The starting design is a 125-residue nanobody against a DUF1810 domain-containing protein from Aliikangiella.

Target sequence: MKSSNKDYNLERFKIAQDKCYHKVKAELSTERKLTHWMWYIFPQVYGLGQSATAQFYSIKSLPEANAYWRDPLLAGRLKECCQLLIDARETNITKIMGSPDDLKLCSSMTLFDHVIDNNSVFKLVLEKYYNASADPLTLEKIASWNAASE

Starting nanobody: QVQLQESGGGLVQPGGSLRLSCAASGFTLSKYLMGWFRQAPGKEREFVAASYGFGGITNYADSVKGRFTISTDNAKNTVYLQMNSLNSGDTAVYYCAAKKREGHQDISDFPGEYWGQGTQVTVSS

Co-folded model of the target and the binder:
């Protein structure tokens, strides 16, 4: 309930997720993404997607990513989705997510792994599907957030 | 300056194998889409395989799935194409291609921006 000293409009994620979350869980559980929910289930840094939808759901700062993770509903859903991917029998993420959603997932896990201390569920997803590699463009965008403030 | 140099082509018998290499300079592989295309005489250039340059994410043309493997070695800044179970339909000039990754580009929609000179692969009985 209580927000920080800045409003990031986290409600935009909850509104979108509330419409389809049962479908998201079903698709991840059957290891095949069939519908369009990538942007608001696995948020990514601003600047990697060009569509209005990608920009609307993008994360624009480290404080915003922290606020997302501190929200009990959003964090709980993100953990659950990550755990479904960790538990999947399929090891080829492209067969689960398709392209370019396989890349979008890597970007999202890279962002949230950066925000969370060691032993994060996000690092486990990167290890399983991406050879423990982080998305270089996501790291570059995060670094530019700090450089721009200086 | 971006440069791509293919090697490893040659003459091979049906059922044989070849490994193509593409040495890249002037950029970091992990920030590029990397791919292989081929062109047989009288045919249009066609997609063979692509990789994001990191994370092991790849895509293949249906005609080569299960027979060809694209891989990268970021320490050597080199992309490989391992070609197994070759047949006469694989005879072509093979080109390495690269495009700088600007975001969430679909790996299957890889237009290529930079191109190598090509290396000839000939499968003969």

Numbering is sequential along each chain, with no antibody scheme applied. Every structure and change in binding here is computed, and none is confirmed by measurement.

The binder's Tyr52 and Phe54 (CDR2) and Arg101 and His104 (CDR3) gather around Leu103 on a target helix. Arg101 also forms a salt bridge with target Asp135, and His104 hydrogen-bonds to target Gln44 and Ser107. Around them, binder Lys31 pairs with target Glu140, binder Ile57 rests against target Asp102 and Tyr130, and binder Asp106 and Ile107 hydrogen-bond to target Ser99.

## Variant 1: F54L

Predicted affinity decreases after F54L, relative to the starting design. The binder's Phe54 lies across target Leu103, Ala134, Asp135 and Pro136, whereas leucine keeps only Pro136. The smaller side chain probably cannot span this patch. The starting design remains the current lead.

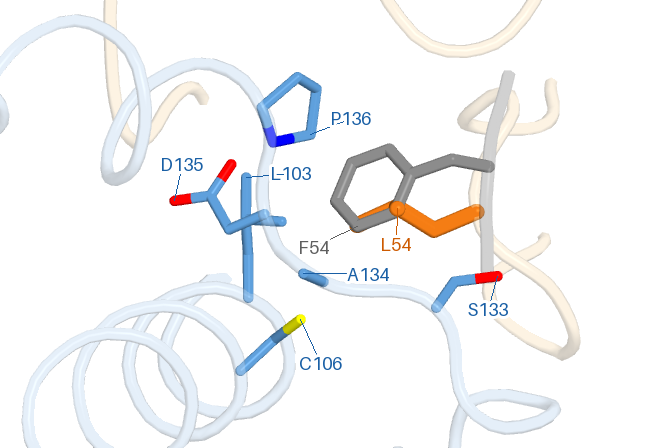
F54L, with the old side chain gray, the new one orange, and target residues including Leu103 and Pro136 blue. Dashes in these pictures mark polar contacts in a single prediction; some don't hold up in repeat predictions, and the text doesn't count them.

## Variant 2: F54R/R101L

F54R/R101L leaves the predicted hold far looser than the current lead's. The variant cannot be placed reliably, so its contacts are unknown. It removes both the ring beside target Leu103 and the charge paired with target Asp135, and either loss could matter.

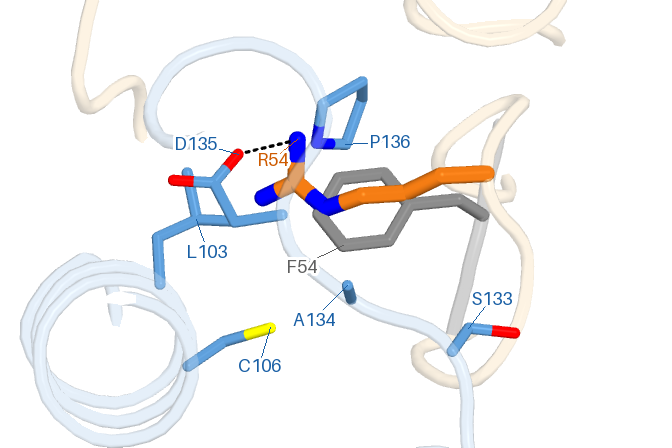
F54R near target Leu103, Asp135 and Pro136.

## Variant 3: K31R/S108V

Modelled binding is essentially unaltered by K31R/S108V. In CDR1, arginine preserves the salt bridge to target Glu140. In CDR3, valine loses serine's faint contact with target Ser99, and binder Asp106 and Ile107 lose their hydrogen bonds to that residue, suggesting some tolerance here. Neither substitution is kept.

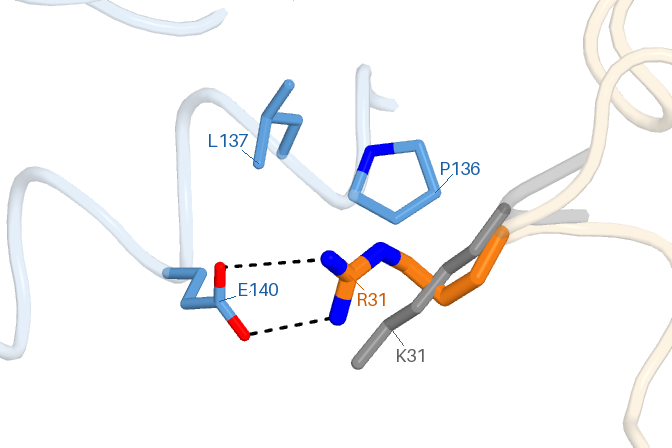
K31R beside target Pro136, Leu137 and Glu140.

## Variant 4: Y52R/G55L

With Y52R/G55L, the binder is expected to grip far more loosely than the current lead. Arg52 gains a hydrogen bond to target Ser99 and a salt bridge to target Asp102, while Leu55 reaches target Leu103. However, binder Phe54 and Arg101 both leave Leu103, and Phe54 also leaves target Asp135. The new CDR2 contacts may displace more valuable ones.

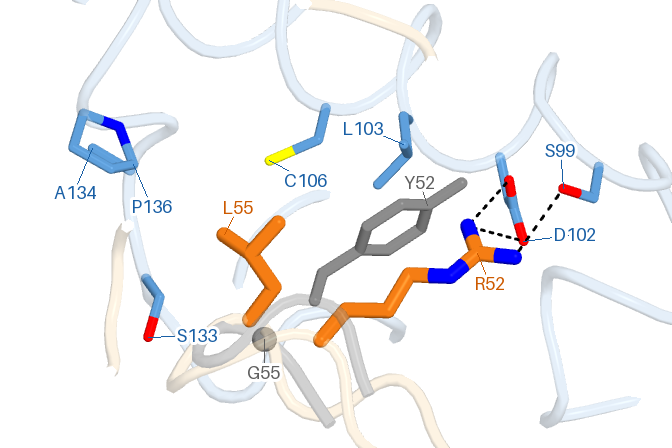
Y52R/G55L with target Ser99, Asp102 and Leu103.

## Variant 5: I57D/D106T

In the modelled complex, I57D/D106T binds far less favorably than the current lead. No dependable pose emerges. Aspartate at binder position 57 would replace nonpolar contact with a like charge beside target Asp102, a plausible penalty, but its effect cannot be separated from that of D106T near target Ser99.

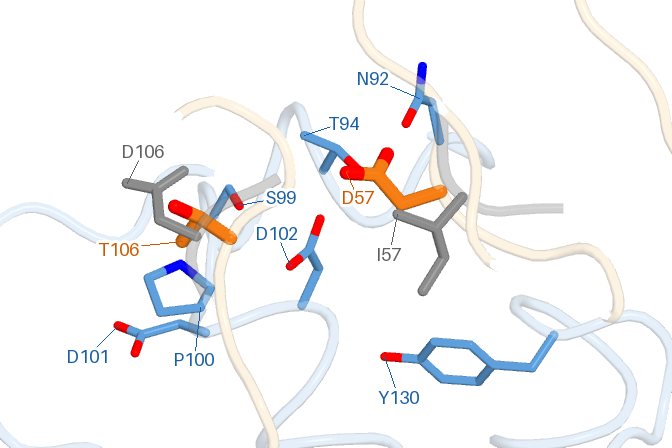
I57D/D106T laid onto the earlier design's pose, near target Ser99, Pro100, Asp102 and Tyr130.

## Variant 6: F54M/H104I

Computed affinity falls sharply from the current lead's following F54M/H104I. Isoleucine keeps the backbone hydrogen bond with target Leu48, but its side chain cannot hydrogen-bond to target Gln44 or Ser107. Methionine gains target Cys106 while giving up Ala134 and Pro136. Both substitutions may contribute.

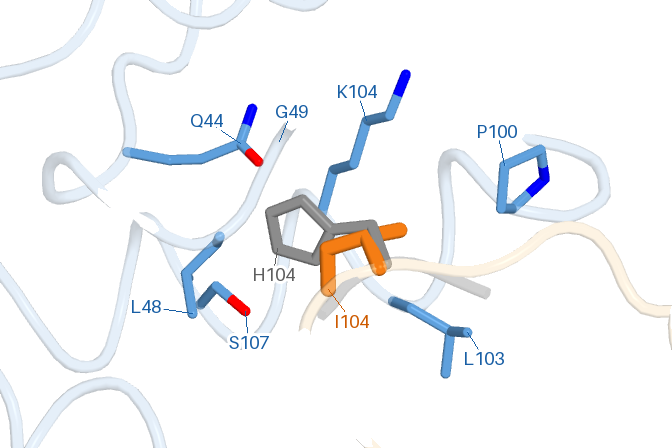
H104I among target Gln44, Leu48, Lys104 and Ser107.

## Variant 7: Y52H/G55V

Y52H/G55V loosens the predicted hold compared with the current lead. Histidine still meets target Leu103, and valine only grazes the surface. Elsewhere, binder Ile57, Arg101 and Asp106 lose packing against target Tyr130, Leu103 and Ser99, respectively. As in variant 4, replacing binder Gly55 may shift how the loops sit, though position 52 changes both times.

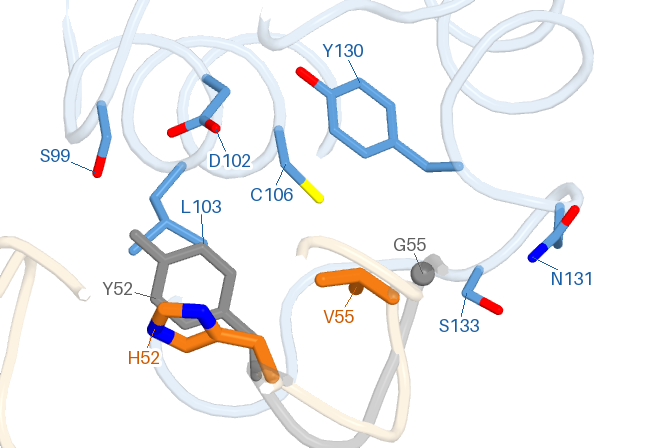
Y52H/G55V near target Leu103, Cys106 and Tyr130.

## Variant 8: D106G/S108G

The prediction for D106G/S108G is binding on a par with the current lead. Binder position 106 loses its hydrogen bond and now only brushes target Ser99 and Pro100, while position 108 makes no lasting contact. The original side chains seem to contribute little overall. The lead is unchanged.

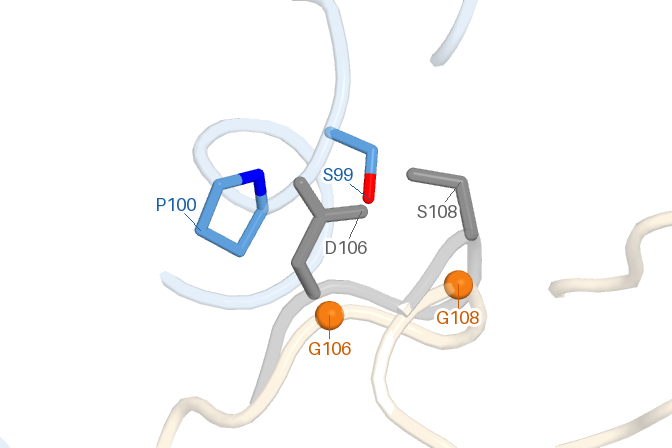
D106G/S108G beside target Ser99 and Pro100.

## Variant 9: H104W

Once H104W is made, the expected grip is looser than the current lead's. Tryptophan packs broadly and keeps the hydrogen bond to target Gln44, but loses those to target Ser107 and the Leu48 backbone. Its double ring may be too bulky to align its polar group well.

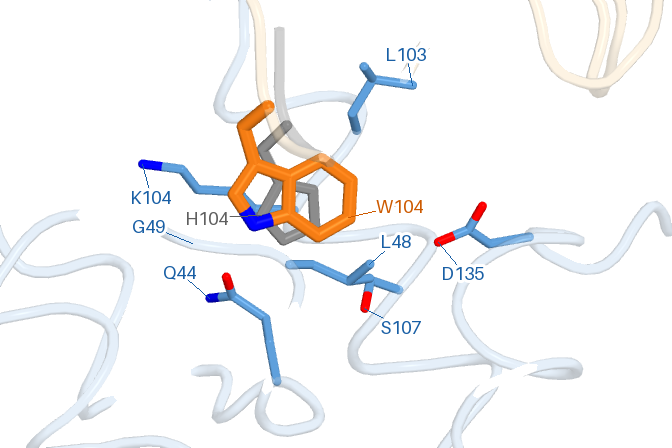
H104W among target Gln44, Leu48, Leu103 and Ser107.

## Variant 10: I107Y

The I107Y variant is modelled to bind less favorably than the current lead. Target Ser99 loses its hydrogen bonds to this residue's backbone and to binder Asp106. Variant 3 loses the same bonds without a clear penalty, so they alone do not explain the result.

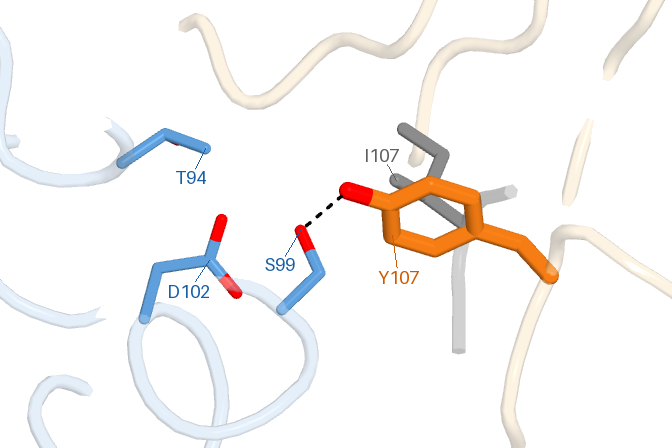
I107Y near target Thr94, Ser99 and Asp102.

## Variant 11: R101F/H104Q

Against the current lead, predicted affinity drops steeply with R101F/H104Q. The binder's placement becomes uncertain. Phenylalanine cannot form the salt bridge to target Asp135, and glutamine lacks the ring that lies against target Leu48 and Lys104. Their separate costs are unresolved.

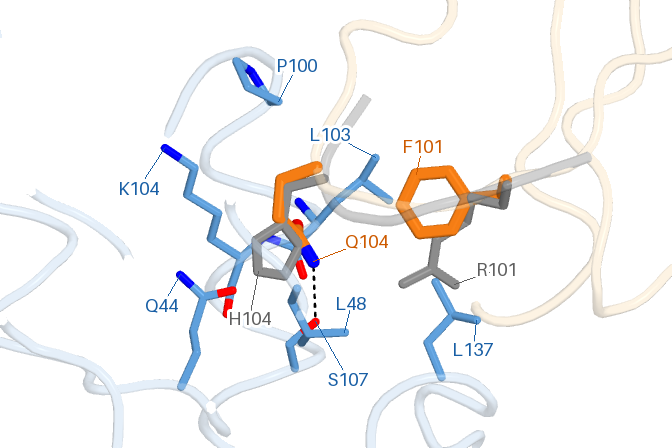
R101F/H104Q with target Gln44, Leu48, Leu103 and Leu137.

## Variant 12: K31T/H104Y

K31T/H104Y makes the predicted hold tighter than the current lead's. Tyrosine gives up the backbone bond with target Leu48, but keeps the hydrogen bonds to target Gln44 and Ser107 and extends packing to Gly49, Pro100 and Ser107. Threonine trades the salt bridge with target Glu140 for contact with target Leu137.

A single ring with a polar tip plausibly suits the site around Gln44, although neither substitution is tested alone. Both carry forward as the new lead.

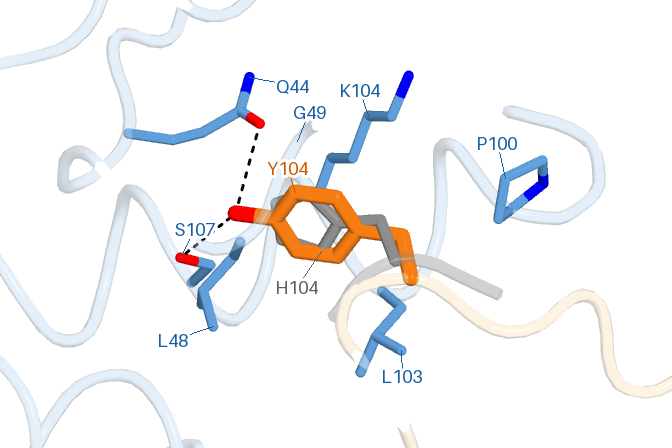
H104Y among target Gln44, Leu48, Gly49 and Ser107.

## Variant 13: G55W/R101S

Modelling G55W/R101S gives severely impaired binding relative to the current lead. There is no trustworthy pose to inspect. Tryptophan may crowd the spot where binder Gly55 skims target Tyr130 and Ser133, and serine cannot replace arginine's charge beside target Asp135 or its reach to Leu103 and Leu137.

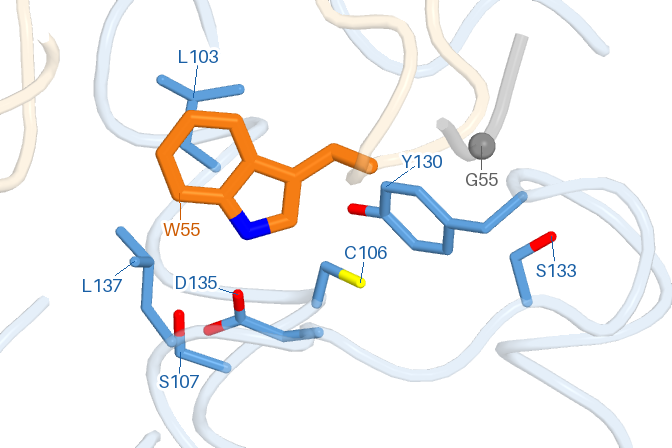
G55W near target Leu103, Cys106, Tyr130 and Ser133.

## Variant 14: L29F/S108A

With L29F/S108A, the binder is predicted to grip more loosely than the current lead. CDR1 position 29 has no stable target contact before or after, and alanine merely grazes target Ser99. Binder Phe54 loses a contact it makes with target Cys106 in the lead, hinting at an indirect effect, but the cause is unclear.

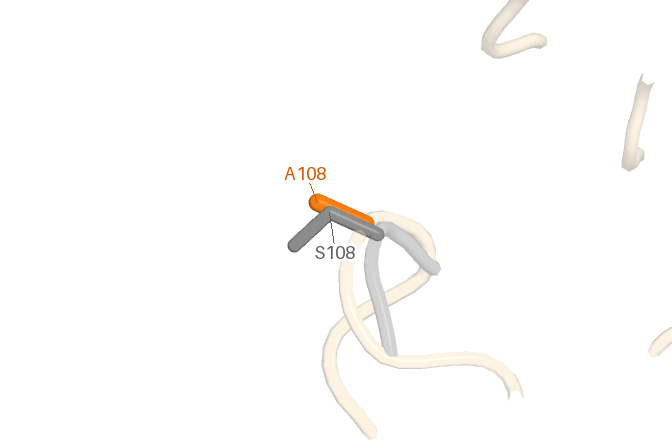
S108A, with no target residue close enough to draw.

## Variant 15: Y104R

In the computed complex, Y104R binds far less favorably than the current lead. No reliable pose remains. This single substitution shows how sensitive the position is: a flexible, charged chain probably cannot reproduce the ring's fit against target Leu48, and may be repelled by target Lys104.

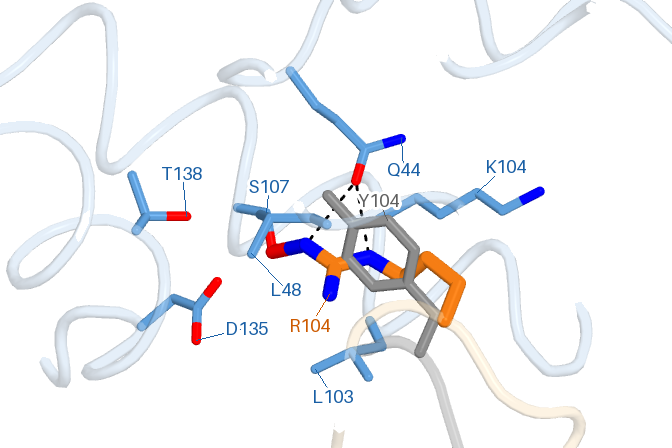
Y104R among target Gln44, Leu48, Lys104 and Ser107.

## Variant 16: G112P

Predicted affinity rises above the current lead's following G112P. Neither residue makes lasting target contact, and binder Tyr104 even loses its packing with target Pro100, so the contacts do not explain the gain. Proline may stiffen CDR3 in a shape suited to binding. G112P joins K31T/H104Y in the lead.

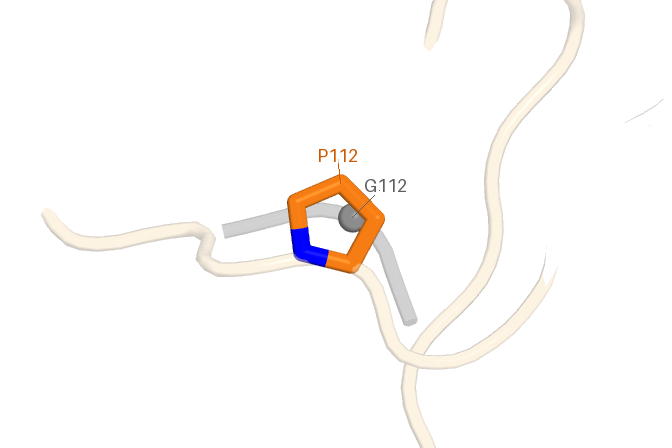
G112P, with no target residue near enough to be shown.

## Variant 17: L29I/D106R

L29I/D106R tightens the modelled hold relative to the current lead. Arginine still lies against target Ser99 and Pro100, now hydrogen-bonding to the Ser99 backbone, which its long donor side chain may suit. Isoleucine makes no stable target contact but could affect the shape of CDR1. Their shares are unknown, and both are kept.

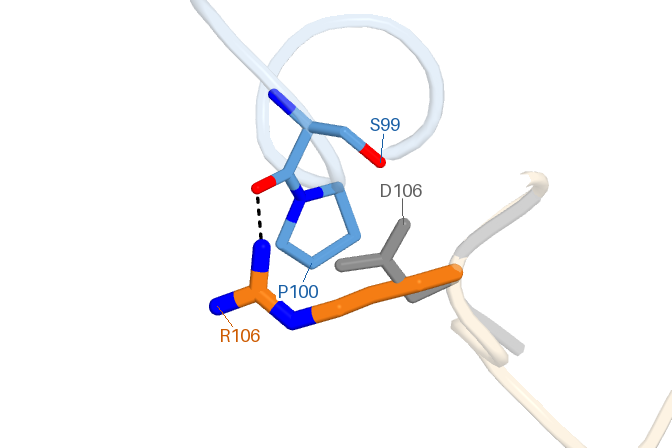
D106R beside target Ser99 and Pro100.

## Variant 18: I57N/R106H

The prediction for I57N/R106H is greatly impaired binding compared with the current lead. Asparagine loses isoleucine's packing against target Asp102 and Tyr130, and histidine only skims target Ser99 and Pro100. Binder Phe54 and Arg101 also slip from target Ala134 and Leu103, respectively. Since variant 8 tolerates glycine at binder position 106, losing nonpolar Ile57 may be the larger cost. Neither substitution is kept.

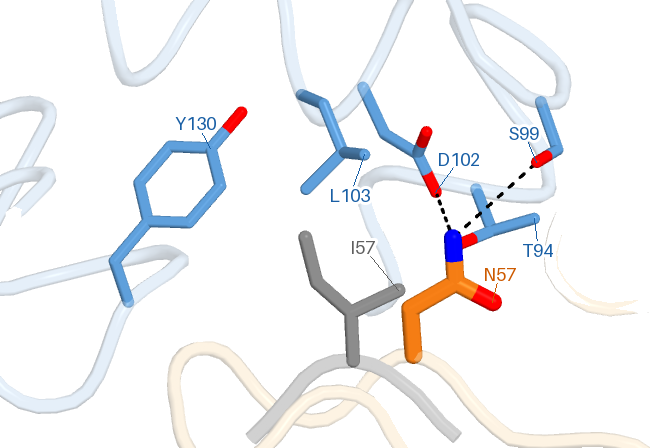
I57N near target Thr94, Asp102 and Tyr130.

## The final design and what the target favors

The best design is variant 17, which carries L29I/K31T/H104Y/D106R/G112P. It has a confidently modelled interface and is predicted to bind far better than the start.

Final sequence: QVQLQESGGGLVQPGGSLRLSCAASGFTISTYLMGWFRQAPGKEREFVAASYGFGGITNYADSVKGRFTISTDNAKNTVYLQMNSLNSGDTAVYYCAAKKREGYQRISDFPPEYWGQGTQVTVSS

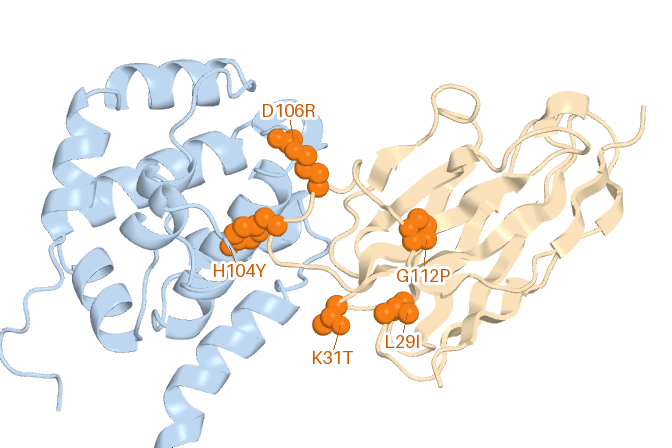
The whole final complex, with the target pale blue, the binder pale orange and side chains that differ from the start as orange spheres.

The predictions favor enclosing target Leu103 with binder Tyr52, Phe54, Arg101 and Tyr104. Position 54 appears to need an aromatic ring spanning to target Pro136. Position 104 favors a single polar ring that hydrogen-bonds to target Gln44 and Ser107. Paired substitutions also suggest keeping a long positive side chain at 101 for target Asp135, a nonpolar one at 57 for target Tyr130, and glycine at 55.

Binder positions 31 and 106 are more permissive, with threonine and arginine in the best design, and proline at 112 helps without steady target contact. The predictions argue against leucine at 54, tryptophan or arginine at 104, tyrosine at 107, and new contacts gained at the expense of the packing around target Leu103.